# Side-chain edits to a nanobody against a Brevundimonas DUF3617 protein

The target was a DUF3617 family protein from unclassified Brevundimonas, and the sequence may represent one domain of it.

Target sequence: MRFLPLMIAASGALALTACSQADRKDAGEPVEATASESGAPITTADFPSPRAGLWRTTTVRDGGEPEIETRCEGPAKPFETPEAMEGCTDTASRIPGGVRFDRKCMADGKPASLSITMTGDFKTRANMNMDYKATLPNGETVESSERGQSVYLGPCAAGQAPGVVEDGQE

Starting nanobody, numbered sequentially along the chain rather than by an antibody scheme: EVQLVESGGGLVQPGGSLRLSCAASGGDSNLYNVGWFRQAPGKEREFVAAIQSLVLLIAYADSVKGRFTISADNSKNTAYLQMNSLKPEDTAVYYCAKRKGSRRFDWGQGTLVTVSS

All structures and binding effects described here are model predictions, and experiments might show something different.

## The CDR2 and CDR3 loops

Per the model, the first edit, L56→I in the binder's CDR2, probably impaired recognition of the target severely. The leucine had rested against E83 and M85 in a target loop, whereas the variant could not be placed with confidence. Isoleucine is equally large and hydrophobic but branches closer to the backbone, which suggested that shape mattered here. The starting design remained the current lead.

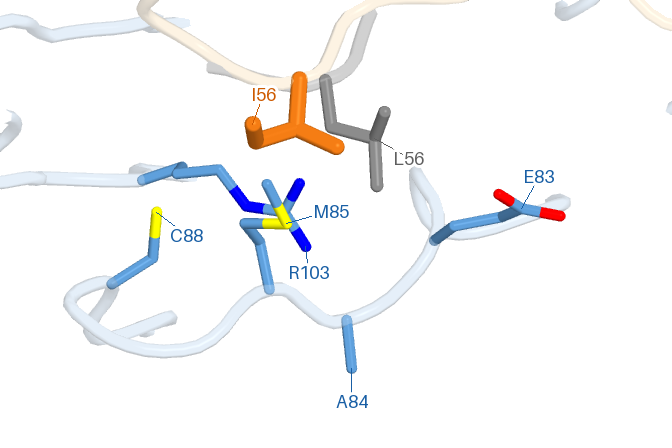
The L56→I edit near target E83, M85 and R103, with the old side chain in gray, the new one in orange and target residues in blue. Only one of the repeated predictions is pictured each time, with dashes for its possible hydrogen bonds; some don't hold up in repeat predictions, and the text doesn't count them.

With S102→N and R103→K, made together in CDR3, the predicted affinity of the binder for the target rose. The serine had lain against target D62, and the arginine had formed a salt bridge with target E67 and a hydrogen bond to the backbone of target E65. Their replacements only grazed D62 and E65, respectively, but the pose shifted and binder L57 reached target L14. The thinner local contacts did not explain the gain, and neither edit could be credited alone. Both were carried forward in the current lead.

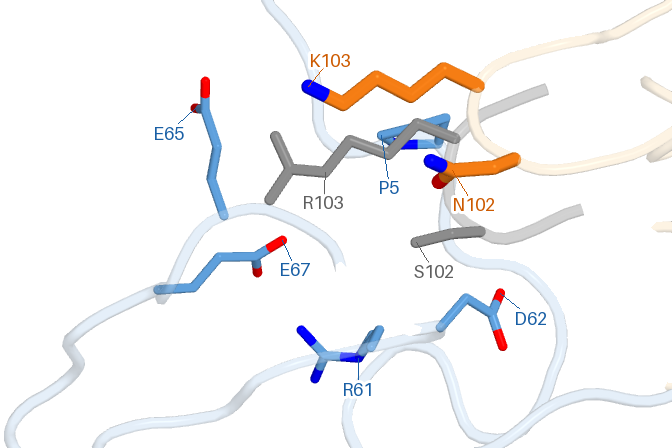
The S102→N and R103→K edits near target D62, E65 and E67.

Predicted binding after L57→P was much weaker, and the edit was dropped. This CDR2 leucine had nestled among target L14, L114 and M130. In the altered pose, proline lay against target E83 and M85 instead, while binder Q52 lost its packing with target Y132 and binder D62 lost its salt bridge with target R71. The short, rigid ring probably could not fill the hydrophobic site that leucine had occupied.

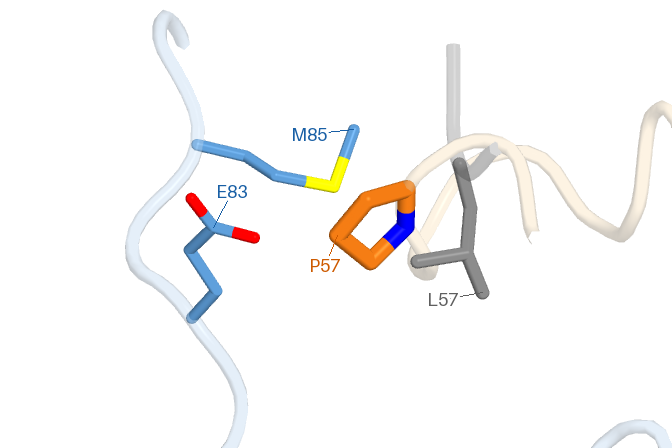
The L57→P edit with target E83 and M85, the old binder laid onto the new pose.

The modelled interaction between the target and the V55→D variant suffered greatly, so the current lead was kept. The CDR2 valine had sat against the target's strands at A112, S113, L114 and Y132, with its backbone hydrogen-bonded to target R103. Aspartate yielded no reliable pose, plausibly because burying a carboxylate against this largely nonpolar surface is costly.

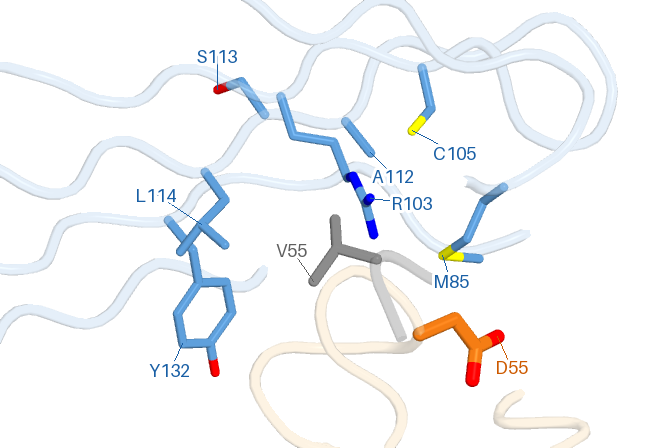
The V55→D edit beside target R103, A112, S113, L114 and Y132.

## CDR1 and its neighbouring loops

According to the model, N33→K in CDR1 probably impaired recognition by a wide margin and was not retained. The asparagine had only brushed target M7 and I8. Lysine pressed against I8 and formed a salt bridge with target E146, but the binder moved, separating its Y32 from target P137 and its V55 from target A112. The new ion pair apparently did not repay the disturbance elsewhere.

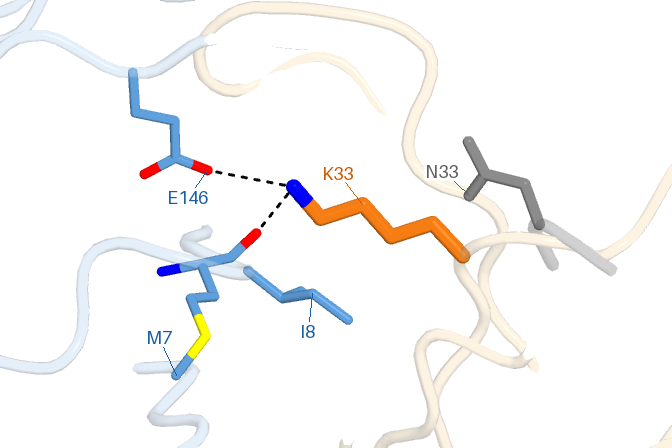
The N33→K edit near target M7, I8 and E146.

With L56→P, the computed affinity fell sharply, leaving the current lead in place. Proline kept the contact with target M85 and gained a backbone hydrogen bond to target R103, but it no longer reached E83. Binder Y32 and Q52 also lost their packing with target P137 and Y132, respectively. Like the isoleucine result, this pointed to a need for leucine's particular shape.

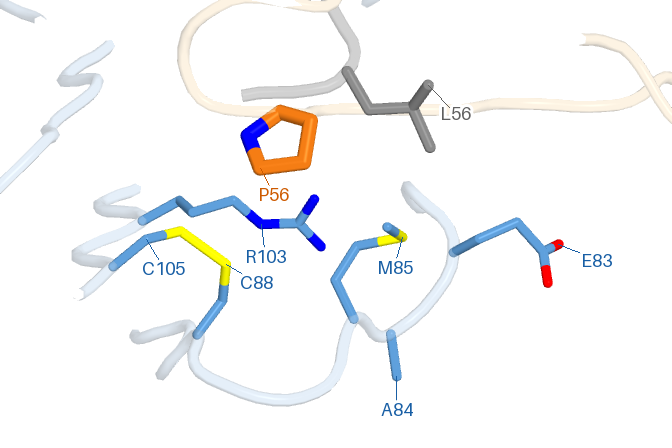
The L56→P edit near target E83, M85 and R103.

Binding after N33→Y was predicted to be weaker, though the loss was smaller than with lysine, and this edit too was discarded. In place of the asparagine's light contact with target M7 and I8, the ring leaned on target Y132. The pose shifted, and binder L57 left target L14. Both replacements at position 33 were larger than asparagine, so the site may have had little room for extra bulk.

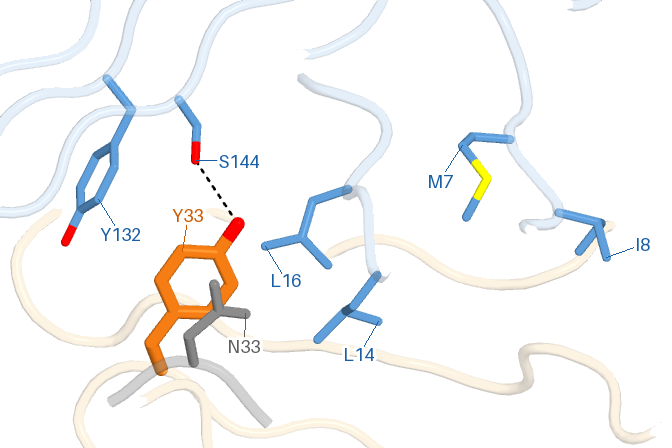
The N33→Y edit among target M7, I8 and Y132.

The predicted interaction suffered in the variant combining K103→R and R104→K in CDR3, and the current lead stood. Binder K103 had lightly touched target E65, whereas the restored arginine held no persistent contact, and position 104 held none before or after. As the pose changed, binder R99 lost its salt bridge with target D62. That loss may have contributed, although the step could not show which edit was responsible.

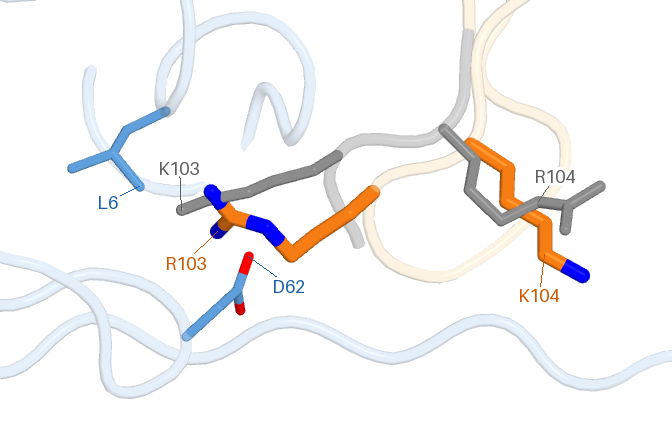
The K103→R and R104→K edits with target L6 and D62, the old binder laid onto the new pose.

Per the model, D28→S probably left recognition of the target intact. This CDR1 aspartate had lain close to the like charge of target E140, and serine made no lasting contact. Removing the apparent repulsion brought no clear benefit, perhaps because water already screened the charges. Binder L57 also parted from target L14 in this step. The current lead kept D28.

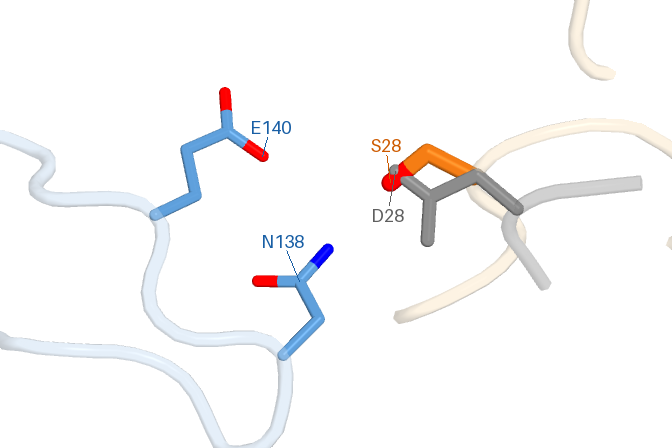
The D28→S edit near target N138 and E140.

## The CDR1 and CDR2 face

With L56→V, the modelled affinity dropped steeply, and the edit was set aside. The shorter valine still met target M85 but lost E83, and a new hydrogen bond from binder Y32 to target D108 in the shifted pose did not compensate. Isoleucine, proline and valine had all fared badly, so hydrophobicity alone seemed insufficient without leucine's reach and branching.

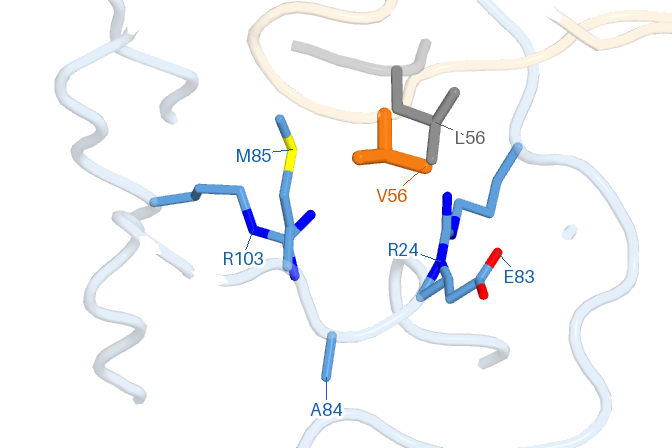
The L56→V edit beside target E83, A84 and M85.

Expected binding after the paired edits Y32→L and Q52→L was about the same, and neither was adopted. In CDR1, L32 preserved the tyrosine's contact with target L136 but not with P137. In CDR2, L52 stayed against target Y132, gave up the glutamine's hydrogen bond to it, and touched target M7 instead of I8. Nonpolar packing may have sufficed at both positions, although opposing effects could also have cancelled.

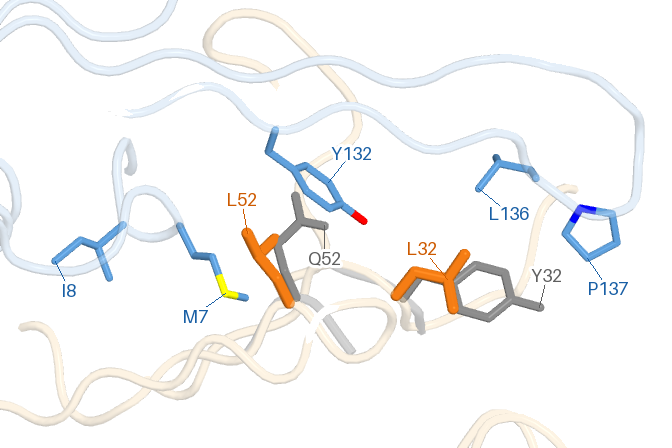
The Y32→L and Q52→L edits near target M7, Y132, L136 and P137.

The computed interaction between the target and the V55→E variant suffered heavily, and valine was retained. Where valine had fitted against target A112, S113, L114 and Y132, glutamate gave no dependable placement of the binder. Its extra length over aspartate offered no rescue, consistent with a patch that disfavoured negative charge despite the nearby target R103.

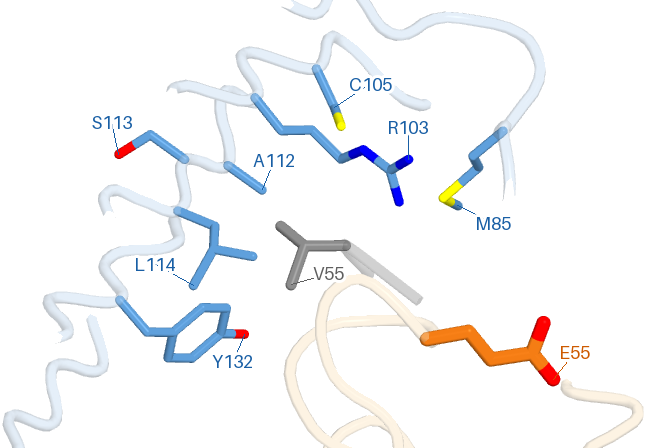
The V55→E edit near target R103, A112, L114 and Y132, the variant laid onto the earlier design's pose.

By the model's estimate, S53→R in CDR2 probably did severe harm to recognition, and it went no further. The serine had made only glancing contact with target M85, yet the arginine variant had no credible pose. So slight a contact did not explain the loss, though a long, charged side chain may have crowded the loop that carried V55, L56 and L57.

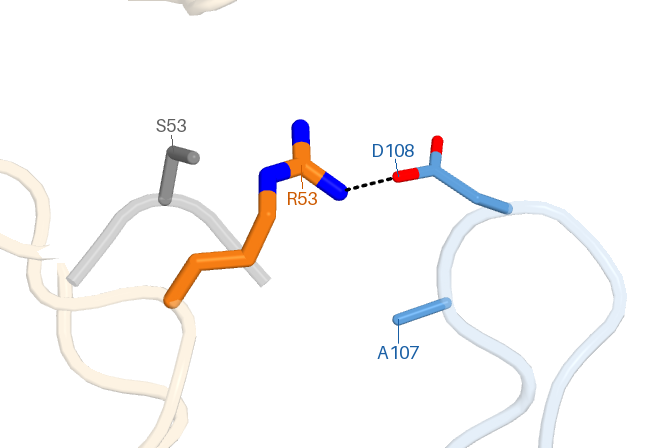
The S53→R edit near target A107 and D108.

With Q52→K, the predicted affinity rose, and the variant became the current lead. Glutamine had lain against target I8 and Y132 and hydrogen-bonded to the latter. Lysine remained against Y132 but directed its hydrogen bond to target S144, while the pose adjusted and binder L57 lost target L14. Lysine may have suited the site because its hydrocarbon stem could cover the ring while its amine reached a polar partner.

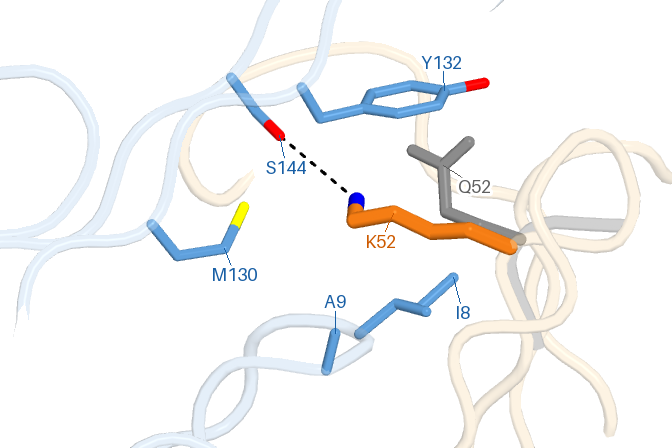
The Q52→K edit among target I8, M130, Y132 and S144.

Binding after Y32→R was predicted to be far weaker, so the tyrosine stayed. Its ring had covered target L136 and P137, and with arginine the model could not settle on a trustworthy complex. Since leucine had been tolerated here in a paired edit, the likelier problem was a charge on a hydrophobic patch rather than loss of the aromatic ring.

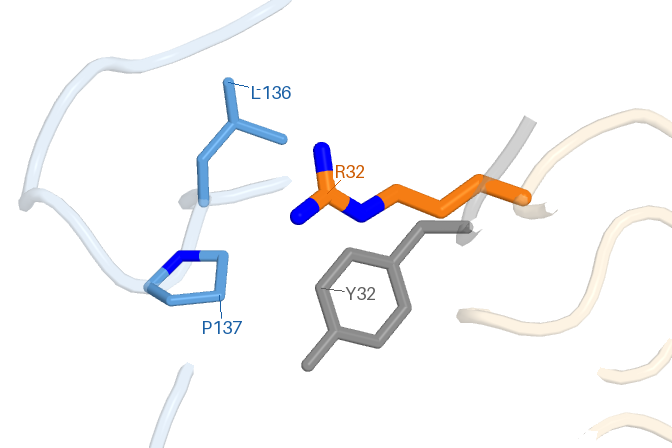
The Y32→R edit beside target L136 and P137.

The modelled interaction between the target and the N30→Y variant benefited, and the edit joined the current lead. This CDR1 asparagine had merely skimmed target L136, whereas tyrosine lay against both L136 and P137. Binder Y32 gave up P137, gaining contact with target V142 and a backbone hydrogen bond to target Y132, and binder K52 reached target M130. The added ring probably let CDR1 cover more of the nonpolar surface.

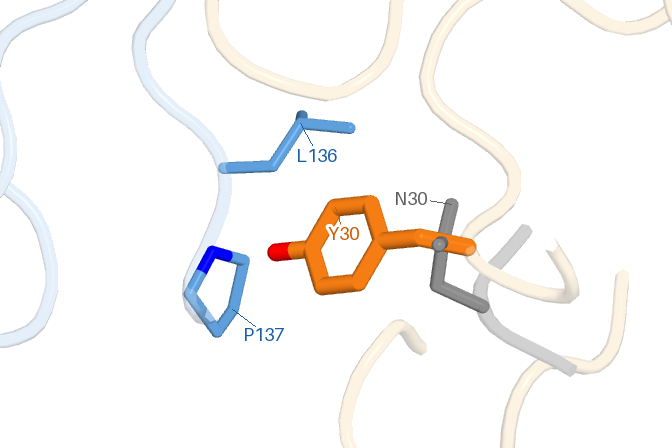
The N30→Y edit beside target L136 and P137.

## The interface as a whole

The best design combined N30→Y, Q52→K, S102→N and R103→K. Its predicted binding was far better than that of the starting nanobody, and its interface was modelled with confidence.

Final sequence: EVQLVESGGGLVQPGGSLRLSCAASGGDSYLYNVGWFRQAPGKEREFVAAIKSLVLLIAYADSVKGRFTISADNSKNTAYLQMNSLKPEDTAVYYCAKRKGNKRFDWGQGTLVTVSS

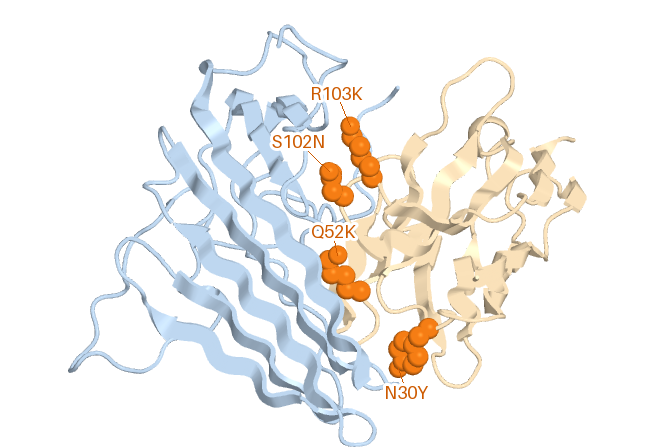
The whole final complex, with the target in pale blue, the binder in pale orange and the side chains that differ from the start as orange spheres.

The predictions favoured a hydrophobic CDR2 core, with V55 against target A112, S113, L114 and Y132, L56 against target E83 and M85, and L57 against target L114 and M130. Lysine was preferred at binder position 52, finally lying against target M130 and Y132, and aromatic or nonpolar side chains in CDR1, where Y30 and Y32 together covered target L136, P137 and V142. The CDR3 pair N102 and K103 was favoured as a unit. Salt bridges joined binder R99 to target D62, binder K103 to target E65 and binder D62 to target R71, though none was tested alone.

The model disfavoured acidic residues at binder position 55, proline at 56 or 57, β-branched replacements for L56, arginine at 32 or 53, and larger side chains at 33. New polar contacts did not rescue variants in which the established packing was disturbed.